The binder covers a mostly helical surface of the enterocin A immunity protein. Hydrophobic side chains lie among acidic and basic ones along one helical stretch, and the site extends across a second stretch to the loop at the end of the chain.

Target sequence: MKWFAGGSERSVKALELIQNLQNSIEGKSEQKEISQLFQRYQSELESNASSVPFILSRMNVELFEVLTKHKINLSSEQLELLKELQKLSQIRYGY

The binder is an antibody Fv with a heavy chain (HC) and a light chain (LC), each numbered sequentially. Residues without a chain label belong to the target.

Starting design: VH: EVKLVESGGDLVKPGGSLKLSCAASGFTFSEYYMSWVRQTPDKRLEWVATIGQDSRYTYYPDSVKGRFTISRDNAKNTLYLQMSSLKSEDTAMYYCARFVYDGEAEKNYWGQGTTVTVSS VL: DIELTQSPSSLTVTAGEKVTMSCKSSQSDDEIMKIFSNLTWYQQKPGQPPKLLIYWVDNRASGVPDRFTGSGSGRDFTLTISSVQAEDLAVYYCQNNVQLLLTFGAGTKLELK

All structures and binding effects here are predicted by computation, and none has been measured. Each step makes substitutions in the working design, the best one so far, and is compared with it.

We begin with HC Y59->K/HC E104->L/LC N59->T. HC E104, in CDR-H3, rests against Y93, while the other two have no stable contact with the target. If these substitutions are made, the binder is predicted to bind better, so all three are kept. HC K59 forms a salt bridge with E65, HC L104 packs against R92, and LC T59 grazes R92. LC F36 also reaches L67. The new charge pair is a plausible contributor, though the three changes cannot be separated.

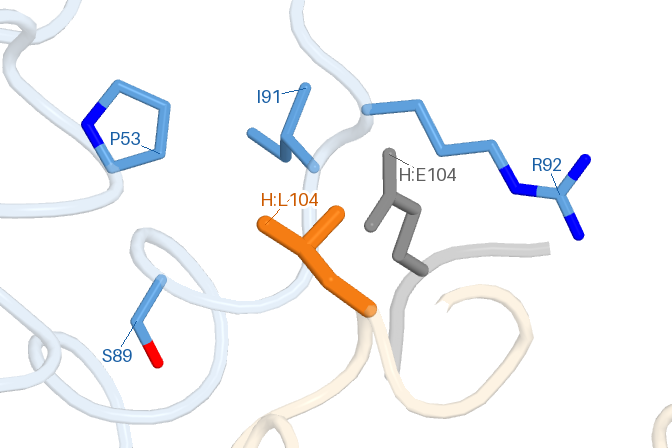
HC E104->L near P53, S89, I91 and R92, with the old binder laid onto the new pose; the old side chain is gray, the new one orange and target residues blue. These views use one predicted model apiece and draw its polar contacts as dashes; a bond that most other predictions lack is treated as absent in the text.

Step 2 is HC E31->L/HC Y57->R/LC M33->Y. HC E31 only brushes F54, HC Y57 lies against V61 and E65, and LC M33 touches F64. This mutant looks like an improvement in the prediction and becomes the working design. HC L31 packs against F54, HC R57 forms salt bridges with E62 and E65, and LC Y33 spans F64 and T68. Each match makes chemical sense: a nonpolar chain beside a ring, a base beside acids, and a ring beside a ring.

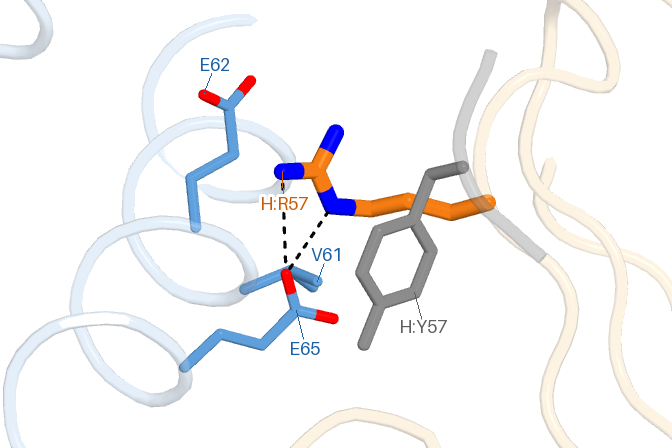
HC Y57->R with V61, E62 and E65.

Step 3 makes HC L31->G/HC Y33->Q/LC E31->H. These positions contact F54, R58 and V61, and L79, respectively. Computed against the working design, the outcome is flat for binding, and nothing is kept. HC G31 and HC Q33 make only faint contact, while LC H31 stays on L79. HC T28 now meets F54 and HC Q53 hydrogen bonds to S57, so neighbors may be making up for the lost packing.

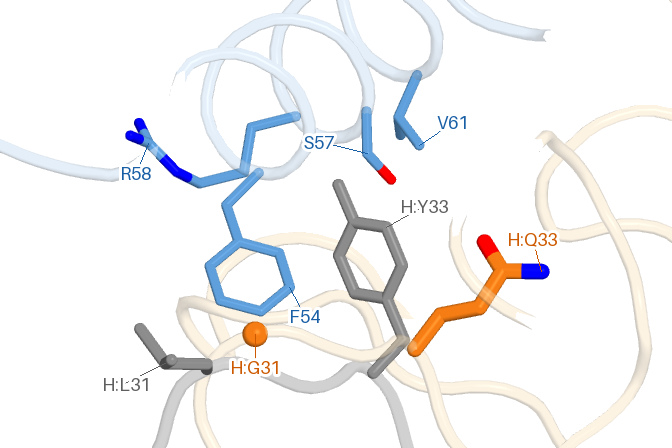
HC Y33->Q and HC L31->G with F54, S57, R58 and V61.

Step 4 is LC N97->R, at a CDR-L3 position with no lasting target contact. With the arginine in place, predicted binding rises, and the substitution is carried forward. The arginine makes no lasting contact either, so the contacts do not explain the gain.

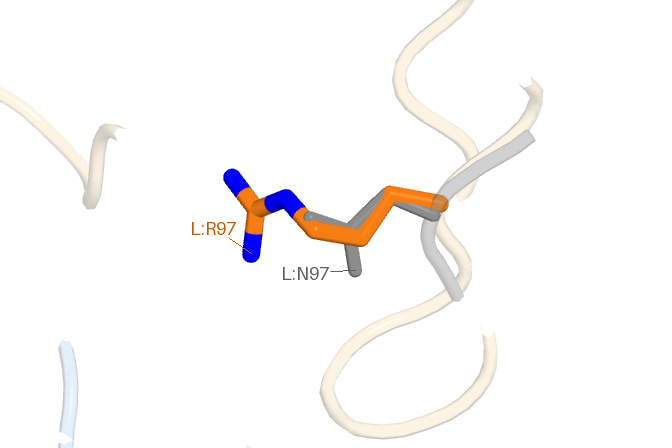
LC N97->R, with no target residue near enough to draw.

Step 5 combines HC D102->L/LC I35->V/LC L100->D. HC D102 hydrogen bonds to N60 and touches S89, LC I35 sits against L82, K83 and Q86, and LC L100 covers V61. If these changes are made, the binder is expected to bind far worse, and they are discarded. The model finds no dependable pose. Removing a hydrogen-bonding group, shortening a packed side chain and putting a charge beside valine could each be responsible.

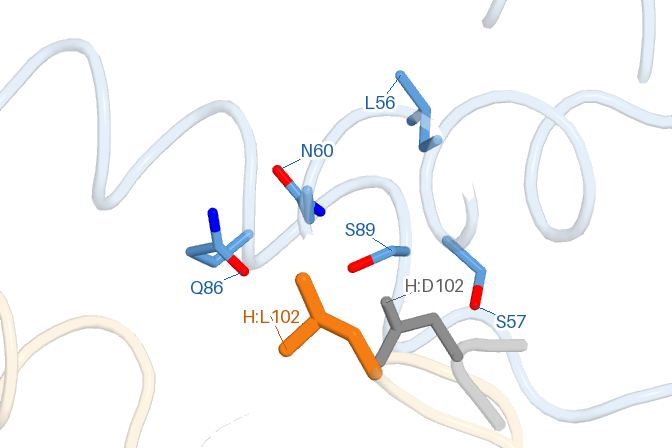
HC D102->L with L56, S57, N60, Q86 and S89.

Step 6, HC Y32->F, removes the hydroxyl from a CDR-H1 ring that lies against F54. In the model this looks like a wash, so tyrosine stays. Phenylalanine keeps the F54 contact, suggesting that the hydroxyl adds little. The salt bridge from HC E106 to R92 disappears without an evident penalty.

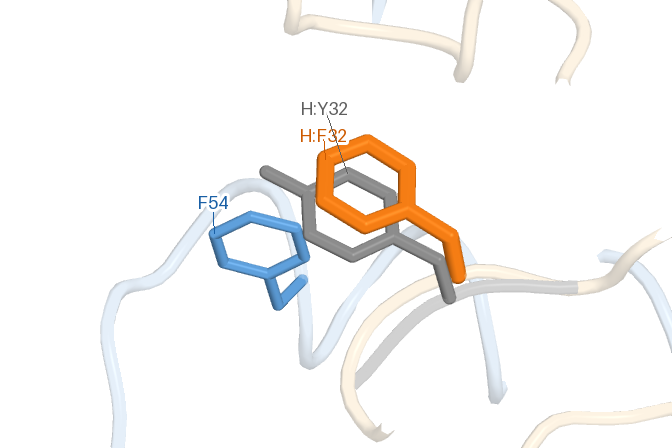
HC Y32->F with F54.

Step 7 is HC Q53->E/HC R57->Y/LC Q99->G. HC Q53 leans on R58, HC R57 pairs with E62 and E65, and LC Q99 touches N60, V61 and F64. The computed outcome is negative for binding, and the working design stands. HC E53 gains a salt bridge to R58, and HC Y57 hydrogen bonds to E62. HC R56 pairs with E62 but approaches the like-charged R40. LC G99 hardly reaches the target, and LC F36 loses L67. The lost packing may outweigh the new charge pairs.

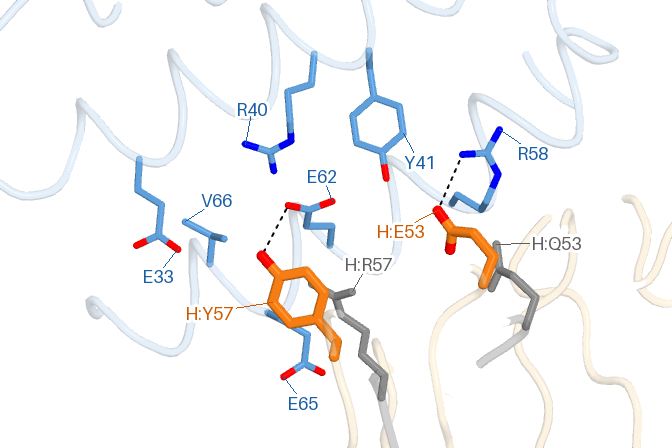
HC R57->Y and HC Q53->E with nearby residues including R40, R58, E62 and E65.

Step 8 makes HC Y33->W/HC R57->Y/HC Y101->D. Beforehand, HC Y33 rests on V61, HC R57 bridges to the glutamates, and HC Y101 skims S57. With these substitutions in place, predicted binding stays level, and they are not adopted. HC W33 makes little contact, HC Y57 lies across V61, E62 and E65, and HC D101 hydrogen bonds to S57. HC R56 again pairs with E62, perhaps standing in for the missing arginine. This is a useful reference, since it shows that HC W33 and HC Y57 can be tolerated together.

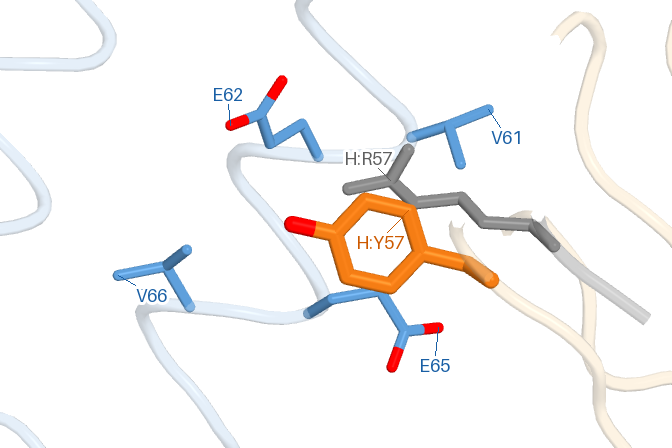
HC R57->Y with V61, E62, E65 and V66.

Step 9 is LC F36->V. This CDR-L1 ring sits among N60, L63, F64, L67, L82 and Q86, between the two helical stretches. If valine replaces it, the binder is predicted to bind far worse, so phenylalanine remains. No reliable pose emerges. Valine is probably too small to fill this largely hydrophobic pocket, and here the loss belongs to a single substitution.

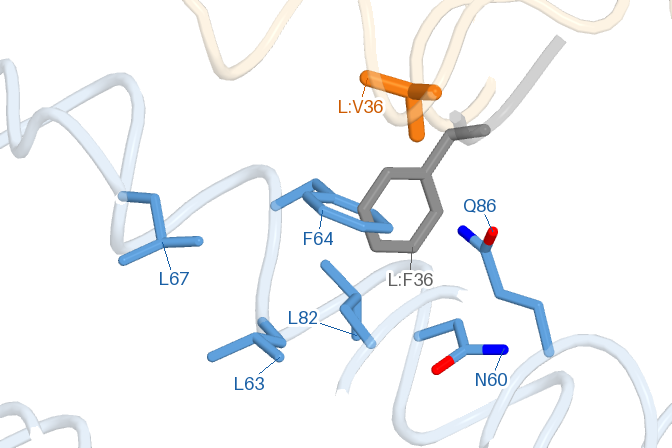
LC F36->V with N60, L63, F64, L67, L82 and Q86.

Step 10 is HC L31->D/HC Y33->W/HC K59->Y, at positions that contact F54, V61 and E65 in turn. The modelled mutant looks like a large step backward and is dropped. HC D31 scarcely meets F54, HC W33 stays on V61, and HC Y59 trades the E65 salt bridge for a hydrogen bond and packing. An acid beside a phenyl ring and the lost charge pair are both plausible costs.

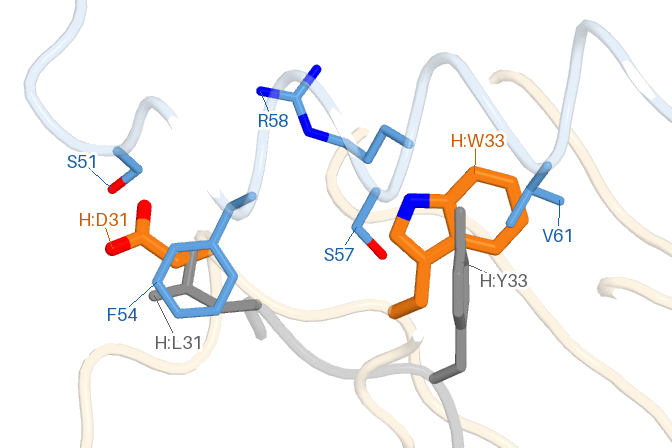
HC Y33->W and HC L31->D with S51, F54, S57, R58 and V61.

Step 11 tries HC L31->D/HC Y33->W/HC R57->Y, where the original residues meet F54, V61 and the two glutamates. Computed against the working design, the outcome is strongly negative for binding, and the set is rejected. HC D31 and HC W33 still touch their partners, and HC Y57 hydrogen bonds to E62 in place of the salt bridges. Comparison with step 8 casts suspicion on the aspartate, although that step also carried HC D101. Since glycine is tolerated in step 3, charge beside F54 may matter more than the loss of leucine.

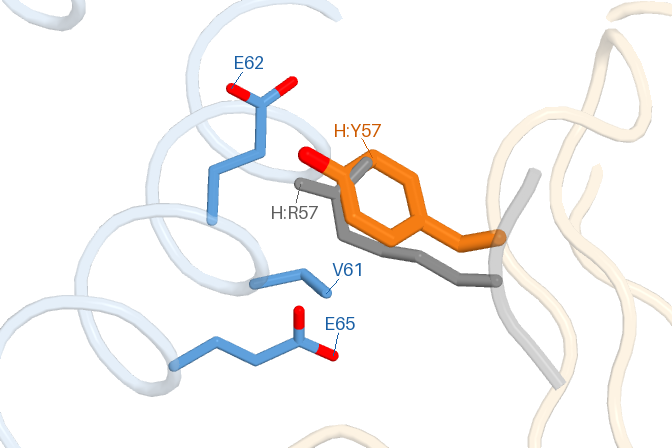
HC R57->Y with V61, E62 and E65.

Step 12 is HC Y33->W/HC R57->Y/LC L100->A. HC Y33 and LC L100 both contact V61, and HC R57 pairs with E62 and E65. With these changes in place, predicted binding falls, so none is retained. HC W33 spreads over V61, E62 and E65, while HC Y57 and LC A100 touch only E65. HC E106 loses its bridge to R92. Again using step 8 as a guide, the missing leucine on V61 is a reasonable suspect.

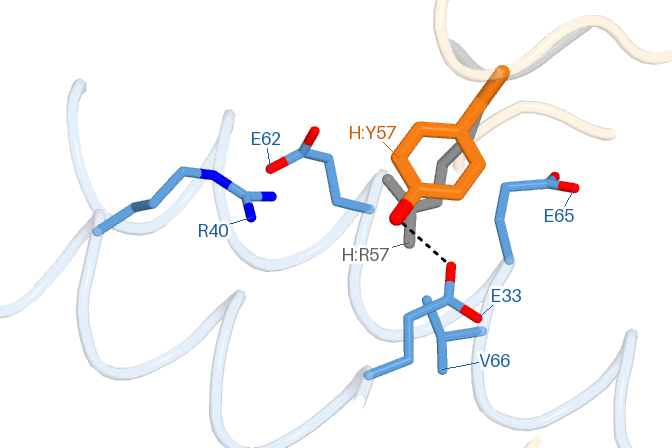
HC R57->Y with E33, R40, E62, E65 and V66, the old binder laid onto the new pose.

Step 13 makes HC Y101->D alone, replacing a CDR-H3 ring that just reaches S57. If this is done, the binder is expected to bind about equally well, and the working design is unchanged. Aspartate hydrogen bonds to S57, but that bond may only repay the cost of shedding water from the charged group.

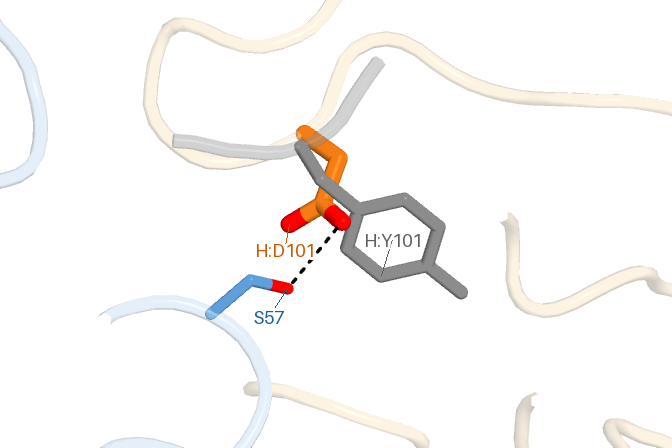
HC Y101->D with S57.

Step 14 is HC Y33->W/HC K59->Y/HC E106->G. HC Y33 touches V61, while HC K59 and HC E106 form salt bridges with E65 and R92. The prediction makes this look like a major setback, and it is set aside. HC W33 remains on V61, HC Y59 hydrogen bonds to E65, and HC G106 has no stable contact. HC Q53 and HC D102 also lose packing. The R92 bridge seemed dispensable in step 6, so the lysine, also removed in step 10, is the likelier cause, though it is never changed alone.

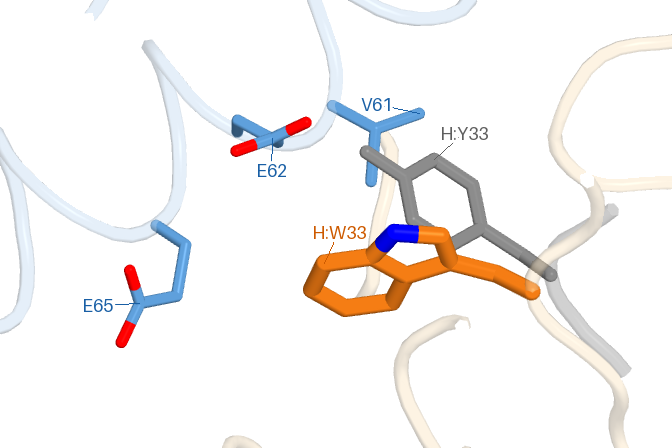
HC Y33->W with V61, E62 and E65.

Step 15, LC F36->I, returns to the ring in the pocket lined by L63, F64, L67 and L82. The computed outcome is sharply negative for binding, so the ring is retained. As with valine, the model cannot settle on a pose. Hydrophobicity alone appears insufficient, and the pocket probably needs the size or flat shape of phenylalanine.

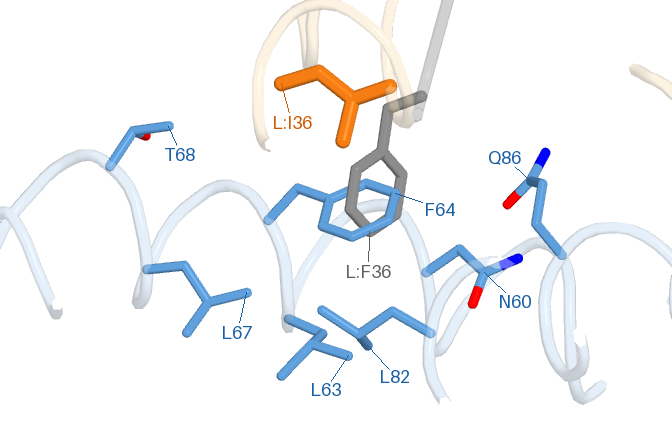
LC F36->I with N60, L63, F64, L67, T68, L82 and Q86.

Step 16 is HC G103->D/LC E31->Y/LC I35->L. HC G103 makes a backbone-to-backbone hydrogen bond with S89, LC E31 touches L79, and LC I35 meets L82, K83 and Q86. With these in place, predicted binding drops, and they are not kept. HC D103 pairs with R10 and touches P53, LC Y31 hydrogen bonds to the L74 backbone, and LC L35 keeps the same partners. However, HC G103's bond and HC D102's packing on S89 are gone, as are the HC E106 bridge to R92 and the LC I32 contact with L74. Replacing glycine may shift CDR-H3 at a cost the new contacts cannot cover.

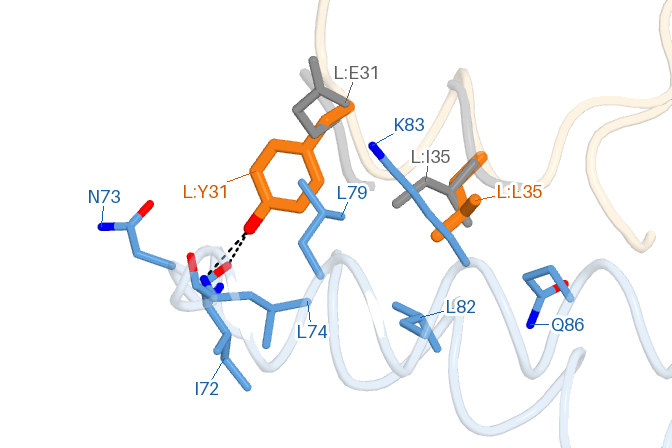
LC I35->L and LC E31->Y with nearby residues including L74, L79, L82, K83 and Q86.

The best design is the one reached in step 4, carrying HC E31->L/HC Y57->R/HC Y59->K/HC E104->L/LC M33->Y/LC N59->T/LC N97->R. It is predicted to bind far better than the starting design, with moderate confidence in the modelled interface.

Final design: VH: EVKLVESGGDLVKPGGSLKLSCAASGFTFSLYYMSWVRQTPDKRLEWVATIGQDSRRTKYPDSVKGRFTISRDNAKNTLYLQMSSLKSEDTAMYYCARFVYDGLAEKNYWGQGTTVTVSS VL: DIELTQSPSSLTVTAGEKVTMSCKSSQSDDEIYKIFSNLTWYQQKPGQPPKLLIYWVDTRASGVPDRFTGSGSGRDFTLTISSVQAEDLAVYYCQNRVQLLLTFGAGTKLELK

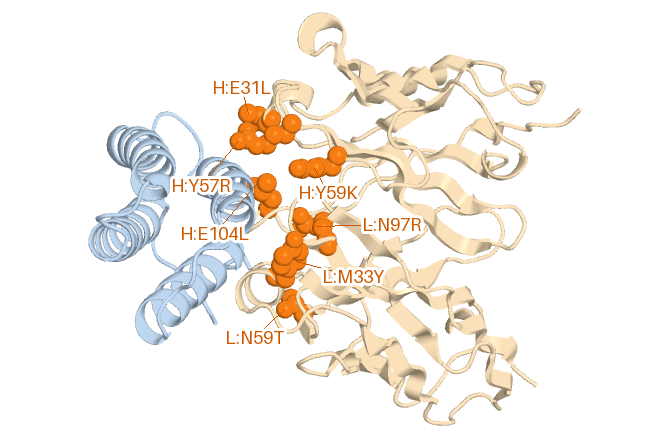
The whole final complex, with the target pale blue, the binder pale orange and side chains that differ from the start as orange spheres.

The predictions favor, most clearly, phenylalanine at LC 36 in the pocket between the helices, with LC I32, LC Y33 and LC I35 packing nearby. Smaller branched side chains at LC 36 should be avoided. On evidence from combined substitutions, they also favor positive charge facing E62 and E65, especially lysine at HC 59, with arginine at HC 57 more replaceable. The remaining hydrophobic surface appears to suit leucine at HC 31 and HC 104 around F54, and at LC 100 on V61, with LC Q99 alongside. Arginine at LC 97 is favored for reasons the contacts leave open.

The same predictions argue for preserving HC D102 and HC G103 against N60 and S89, and against placing aspartate beside F54 or V61. HC 101 accepts either tyrosine or aspartate, and HC 32 either tyrosine or phenylalanine. Extra polar contacts are unlikely to help when existing packing is given up to make them.